The target is a phage terminase small subunit of the P27 family, from Eubacteriales.

Target sequence: MRIETICENRKELVKAMAEILGEPSKYLGPPSFGYQIGGAIVDRDGNIETEDGEMLQKELQRRGFIENNQEELNLQIPIEGHTAESIRNLIFMIHSKQYLLKRAVGTEVLHMSERLIERLSEEKDADMNRVMEIFEEEKVHCFGLEFVADKIVFNGFPMEAESTISFAELTCMMAERAKEMKWINPAETIEANEKYYMRIWLIRLGLGGKGGKKTRDLLLKNLKGNTAFRTEEEKERAKERNRQRAAERKVTQE

Starting binder: MIETAYLKFDGGNEAEIKADSDKKKITVTIKLPDDKFDREHLREIVAVAIREARERFGDLMELFFQ

In silico complex, binder last:
Amino acid sequence: MRIETICENRKELVKAMAEILGEPSKYLGPPSFGYQIGGAIVDRDGNIETEDGEMLQKELQRRGFIENNQEELNLQIPIEGHTAESIRNLIFMIHSKQYLLKRAVGTEVLHMSERLIERLSEEKDADMNRVMEIFEEEKVHCFGLEFVADKIVFNGFPMEAESTISFAELTCMMAERAKEMKWINPAETIEANEKYYMRIWLIRLGLGGKGGKKTRDLLLKNLKGNTAFRTEEEKERAKERNRQRAAERKVTQE
Amino acid sequence: MIETAYLKFDGGNEAEIKADSDKKKITVTIKLPDDKFDREHLREIVAVAIREARERFGDLMELFFQ
């Protein structure tokens, strides 16, 4: 993966990368005159070669090392009414659906790290202060969620996309739903029929019916599969049930 | 340079629009006063805030992309 930067002072970039990656920098000298930070290499022009650098790229963009000619939308919700449990549920829900959301939007829009999930799972009885402490320590590996003073902040929505209105609606629904649930399985939802699982989740959030159609259509269009049935076998069973109901109605109407 | 506009909506909902010409970035922040919301009203607030951002700072955005 290649990341192009706009940093005129390469030493500042290297310092930032060392902080983000948690690795020391090493000057490579001639002939490259580059720096190595963990698995990443910075060339003489300030461009980066690395594997799995999506989160590094997002954080460098946030810090201004990558050109950001974009419109962004942020959404602030009061944290009042939330508990340590509901915030953990929100984080787990994000982790559970982050792959589907990336697939639906085409880029990272919400991402919680595996380490954050592990730490929150280990400390099931953590109070709000402890949950926030853990999140603050892990947030450099996360994207799209912050906690500022008494607010839950969903940040970094691309304003240019038709889906931005629907995405703002979605994040509000996620926060509300997190207060209602007892437990959420944080395992990422990676399935062959992406449309089916995304649609079911959106309906469970309250985005079913006519009122949720715009959001469902926007978030499903880039996903694989179909919306009606998990498998072809289930599709065939539903057809048989409908045929039987139609036959039964004809009998009772006589 | 940062220019800021504020919008107020029914129910205590607000939006803040920041245009930062140094960072070539326009940020809209929707601020909900309560965890209870009307979904249709929220969609309208977001739509209006985006439109206002583009109307007020649209010329600046075109310069960013040139």
């Amino acid at each position: 993966m290649r990341i192009e930067t706009i940093c005129e002072n390469r030493k500042e970039l290297v310092k930032a990368m060392a902080e983000i990656l948690g690795e020391p920098s090493k000057y490579l000298g001639p002939p490259s005159f580059g720096y190595q930070i963990g698995g990443a290499i910075v060339d003489r022009d300030g461009n980066i070669e690395t594997e799995d650098g999506e989160m590094l790229q997002k954080e460098l963009q946030r810090r201004g090392f990558i050109e950001n000619n974009q419109e962004e939308l942020n959404l602030q919700i009061p944290i009042e009414g939330h508990t340590a449990e509901s915030i953990r549920n929100l984080i787990f829900m994000i982790h559970s659906k982050q792959y589907l959301l990336k697939r639906a939007v085409g880029t990272e829009v919400l991402h919680m790290s595996e380490r954050l999930i592990e730490r929150l799972s280990e400390e099931k009885d953590a109070d709000m202060n402890r949950v926030m402490e853990i999140f603050e320590e892990e947030k450099v590996h996360c994207f799209g969620l912050e906690f500022v003073a008494d607010k839950i902040v969903f940040n970094g929505f691309p304003m240019e996309a038709e889906s931005t209105i629907s995405f703002a609606e979605l994040t509000c629904m996620m926060a509300e739903r997190a207060k209602e649930m007892k437990w959420i399985n944080p395992a990422e939802t990676i399935e062959a029929n992406e449309k089916y699982y995304m649609r079911i989740w959106l309906i469970r959030l309250g985005l079913g019916g006519k009122g949720g159609k715009k959001t469902r259509d926007l978030l499903l269009k880039n996903l694989k599969g179909n919306t009606a049935f998990r498998t072809e076998e289930e599709k065939e069973r539903a057809k048989e049930r409908n045929r039987q109901r139609a036959a039964e109605r004809k009998v009772t109407q006589e | 340079m940062i220019e800021t506009a504020y919008l107020k909506f029914d129910g205590g909902n607000e939006a803040e629009i920041k245009a930062d010409s140094d960072k070539k970035k326009i940020t809209v922040t929707i601020k909900l006063p309560d965890d209870k919301f009307d979904r249709e009203h929220l969609r309208e607030i977001v739509a209006v805030a985006i439109r206002e951002a583009r109307e007020r700072f649209g010329d600046l955005m075109e310069l960013f992309f040139q």

All structures and binding effects described here are predicted by computer, and none has been measured.

## Trial 1: R54M

The starting binder is the first template, the best design so far. Its helix residue R54 forms a salt bridge with target E71. Introduce R54M and the prediction is essentially no shift in binding. The binder docks differently, with M54 against target A161 and I165, so nonpolar contact may offset the lost charge pair. The template keeps R54.

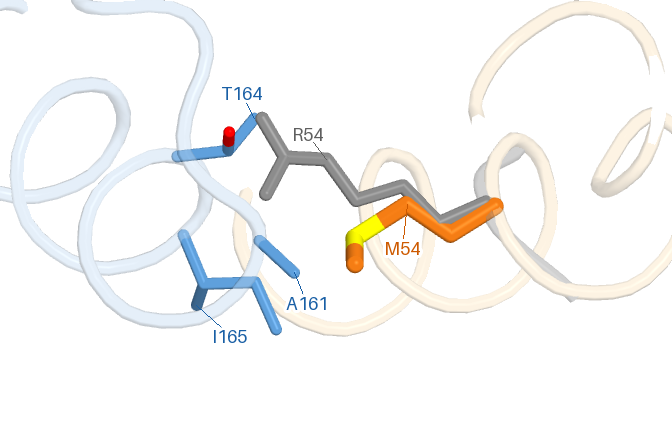
R54M with target A161, T164 and I165, the old binder overlaid on the new pose (old side chain gray, new orange, target residues blue). The close-ups each come from a single predicted structure, whose polar contacts are dashed; the description keeps to bonds found in a majority of the models.

## Trial 2: K24F/K36R

Binder K24, on strand 3, rests against target N69, while loop residue K36 grazes target E176. The K24F/K36R form is predicted to grip the target far less tightly. The binder reorients, F24 lands on target C172, and R36 finds no lasting partner. Neither edit can be blamed individually, and both are dropped.

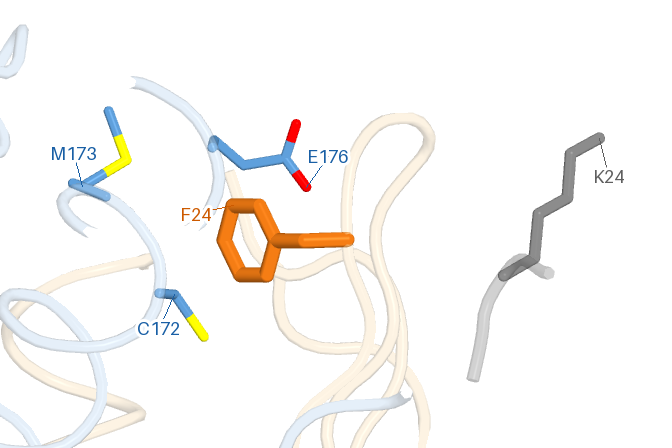
K24F with target C172, M173 and E176, the old binder overlaid on the new pose.

## Trial 3: L32F/F65E

On strand 3, binder L32 touches target L75 and hydrogen-bonds backbone to backbone with Q76. Binder F65, in the helix, meets target N69. For L32F/F65E, predicted affinity is much lower than the template's. Both new residues lose contact, and the strand slips along the target: binder I26 now pairs with N74 instead of Q70. Phenylalanine may be too bulky at 32, though F65E could also contribute. Both edits are discarded.

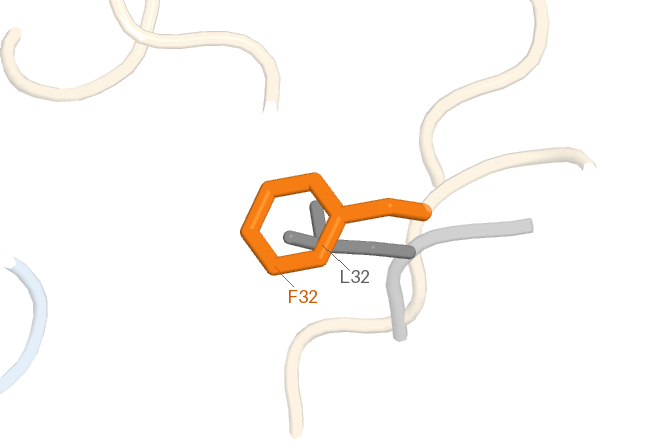
L32F, the old binder overlaid on the new pose, with no target residue near enough to draw.

## Trial 4: K24F/R39A

Binder K24 lies against target N69. Helix residue R39 forms a salt bridge with target E169, touches M173 and L207, and hydrogen-bonds to the backbone of G206 and G211. In the model, K24F/R39A looks like a far worse binder than the template. In a different pose, F24 meets target C172 and E176, and A39 holds nothing. Losing arginine's polar network is a plausible cause, but K24F appeared in the previous large decline too. Neither is kept.

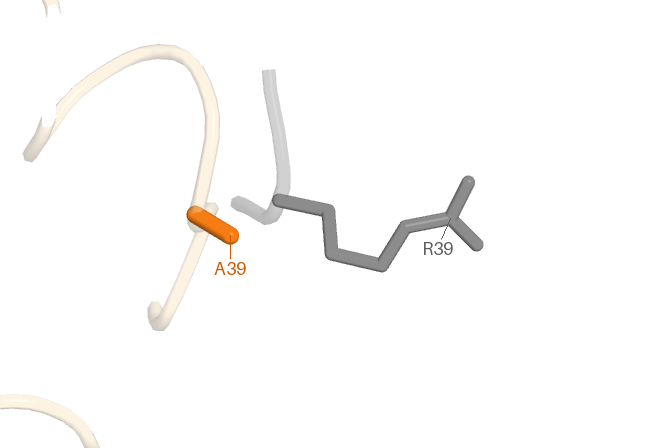
R39A, the old binder overlaid on the new pose, with no target residue in drawing range.

## Trial 5: F64W

F64, near the end of the binder's helix, only brushes target N69. Adding F64W should, by the prediction, make binding tighter. W64 has no persistent contact with the target, so the contacts do not explain the gain. The edit enters the template.

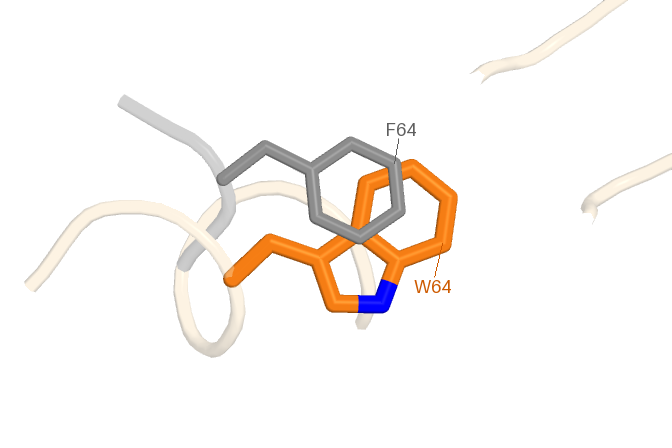
F64W, the old binder overlaid on the new pose, with no target residue close enough to show.

## Trial 6: K36L/R54N

In the new template, binder K36 forms a salt bridge with target E176. Binder R54 forms one with E71 and hydrogen-bonds to the M159 backbone. If K36L/R54N were made, predicted binding would be severely compromised. The pose changes and neither replacement engages the target. R54M was tolerated, so the cause may be losing both positive charges together, or asparagine's lack of methionine's nonpolar reach. The template stands.

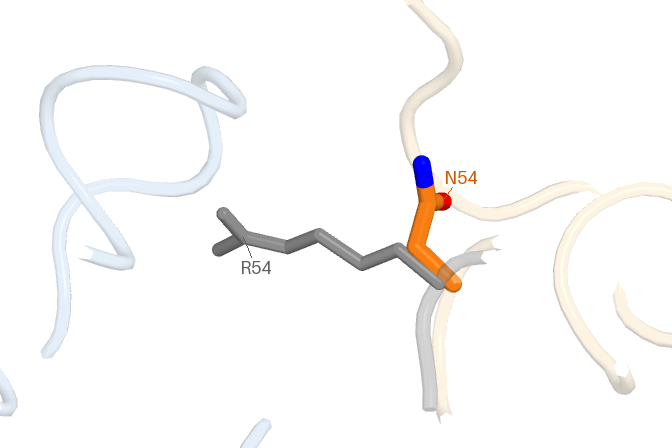
R54N, the old binder overlaid on the new pose, with no target residue near enough to draw.

## Trial 7: I26H

The backbone of binder I26 pairs strand 3 with target Q70 and E72. Introduce I26H and what you get is a steep decline in predicted binding. H26 keeps only the E72 pairing. Binder V28 and I50 also leave target M159, and D35 loses its salt bridge to K179. Isoleucine's branched side chain favors strands, so it probably helps position this backbone. I26 stays.

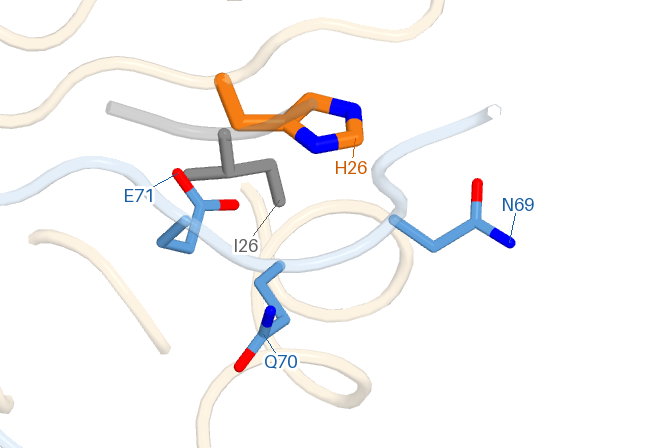
I26H with target N69, Q70 and E71.

## Trial 8: A53T

Binder A53, in the helix, is in marginal contact with target M159. The A53T form is expected to grip the target about as tightly as the template. The larger threonine reaches M159 properly, and binder R43 gains a salt bridge to E162 but loses a hydrogen bond to S166. Binder K31 also leaves Q76. These changes may cancel, and A53 is retained.

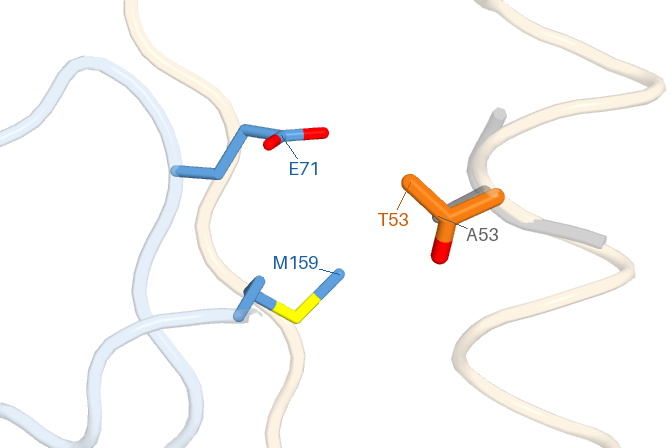
A53T with target E71 and M159.

## Trial 9: D34N

Binder loop residue D34 skims target P78. With D34N, computed affinity is similar to the template's. N34 touches the proline just as lightly, suggesting that the charge matters little at this peripheral site. The edit is not adopted.

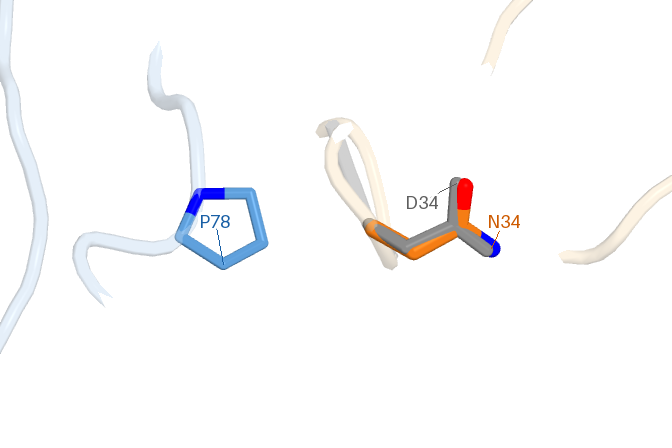
D34N with target P78.

## Trial 10: L32D

Binder L32 sits against target L75 and pairs with the Q76 backbone. The L32D variant looks, computationally, like a worse binder than the template. D32 disengages, and the strand slips much as in trial 3. A carboxylate is a poor neighbor for leucine, and the two trials together suggest that a medium-sized aliphatic side chain keeps the strand in register. L32 remains.

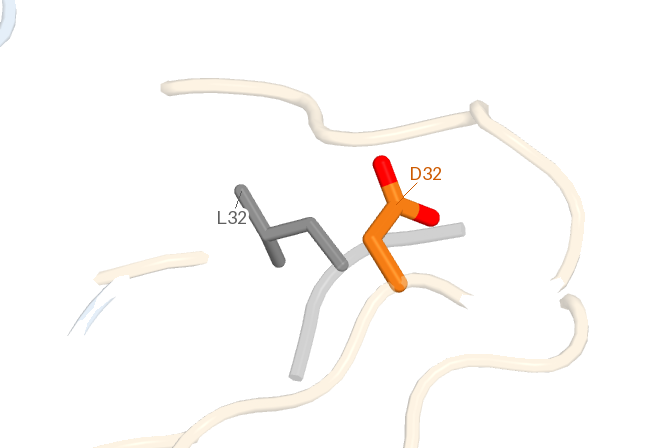
L32D, the old binder overlaid on the new pose, with no target residue in drawing range.

## Trial 11: V46F

V46, in the binder's helix, nestles against target T164 and I165. Adding V46F is predicted to make binding weaker. The ring contacts target L75, I165 and A168, but binder R39 loses its salt bridge with E169 and its contact with L207. The extra bulk probably nudges the helix away from those partners, so the template keeps valine.

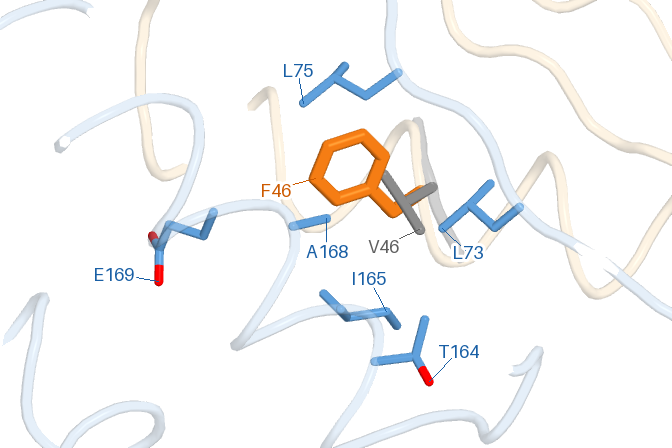
V46F with target L73, L75, T164, I165, A168 and E169.

## Trial 12: V28S/F65R

Binder V28 pairs strand 3 with the backbone of target E72 and N74 and touches L73 and M159. Binder F65 now lies against target Q70. If V28S/F65R were made, the model expects binding to be improved. S28 keeps the backbone pairing but gives up the nonpolar contacts, while R65 hydrogen-bonds to Q70. Binder K25 trades its E72 salt bridge for a hydrogen bond to the N69 backbone, and T27 gains one to E72. These polar links may outweigh the lost packing, though neither edit can be credited alone. Both join the template.

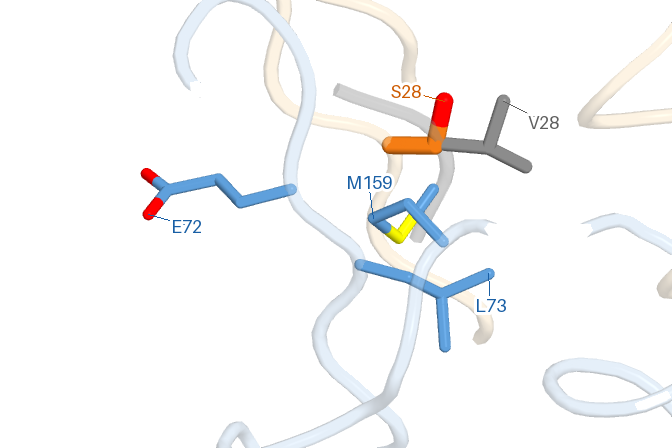
V28S with target E72, L73 and M159.

## Trial 13: A47S

Binder helix residue A47 touches target I165. Introduce A47S and computed binding hardly moves. S47 makes the same contact, probably because serine is small enough to fit the same space. The template keeps alanine.

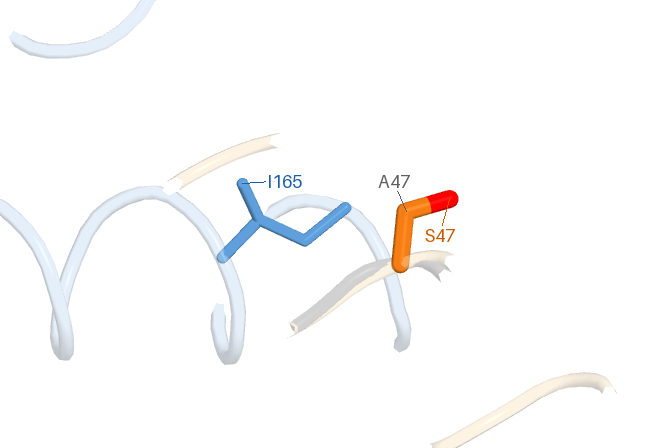
A47S with target I165.

## Trial 14: D35Y

In the binder's loop, D35 forms a salt bridge with target K179. The D35Y form is modelled as gripping the target about as tightly as the template. Tyrosine lies against E176 and K179, while binder F37 loses touch with M173. Surface contact seems to substitute for the charge pair without net gain, and D35 stays.

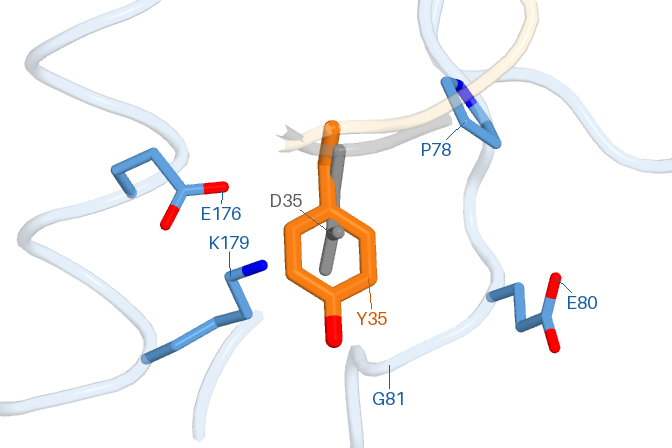
D35Y with target P78, E80, G81, E176 and K179.

## Trial 15: K31F

Binder K31, on strand 3, makes only glancing contact with target Q76. For K31F, predicted affinity is comparable to the template's. The ring settles against Q76, but covering a polar side chain probably earns little. The edit is left out.

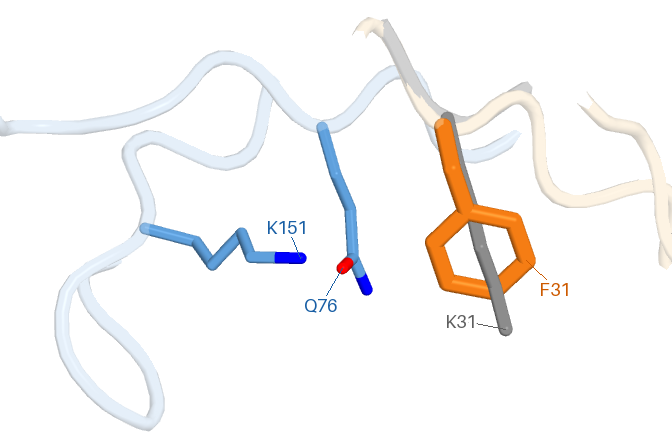
K31F with target Q76 and K151.

## Trial 16: L42K

L42, in the binder's helix, presses against target C172. In the prediction, L42K looks like a worse binder than the template. K42 scarcely reaches C172, binder D35 loses its salt bridge with K179, and K25 lets go of N69 and Q70. A charged group probably suits this nonpolar spot poorly. L42 is kept.

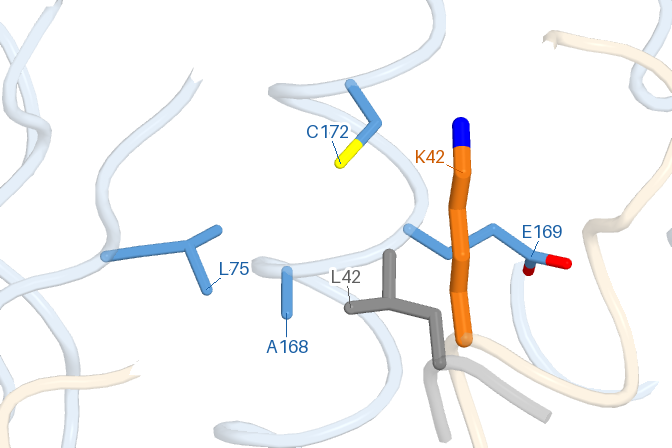
L42K with target L75, A168, E169 and C172.

## What the target wants

The best design carries V28S/F64W/F65R and is predicted to bind better than the starting binder, with a confidently modelled interface.

Final binder: MIETAYLKFDGGNEAEIKADSDKKKITSTIKLPDDKFDREHLREIVAVAIREARERFGDLMELWRQ

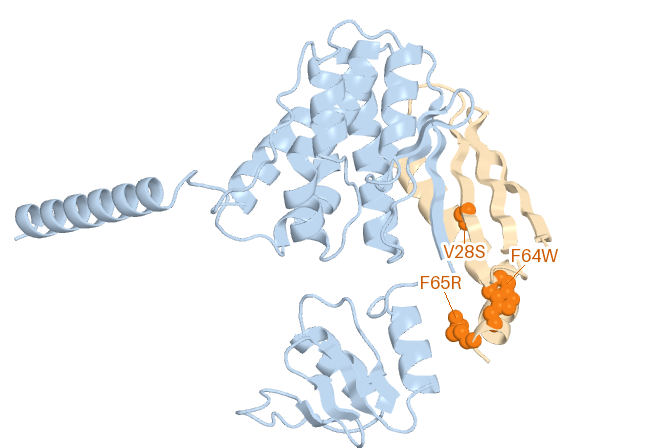
The final complex, with the target pale blue, the binder pale orange and the side chains that differ from the start as orange spheres.

The predictions favor a binder strand paired in register with target Q70, E72, N74 and Q76. Aliphatic side chains suit binder positions 26 and 32, and I30 covers target L73 and L75. Serine is acceptable at 28, at least alongside R65, which hydrogen-bonds to target Q70. Tryptophan is favored at 64 for reasons the contacts leave open.

Against the target's helix, the models favor nonpolar L42 at C172 and compact V46 at T164 and I165, flanked by binder F37 and I50. Binder R39 and R43 pair with target E169, and R54 with E71, although none of these arginines is shown to be essential by itself. Binder positions 31, 34, 35, 47 and 53 tolerate the edits tried.

The predictions argue against histidine at 26, aspartate at 32, lysine at 42 and a bulky ring at 46. They also warrant caution with phenylalanine at 24 or 32, and with removing the positive charges at 36 and 54 together.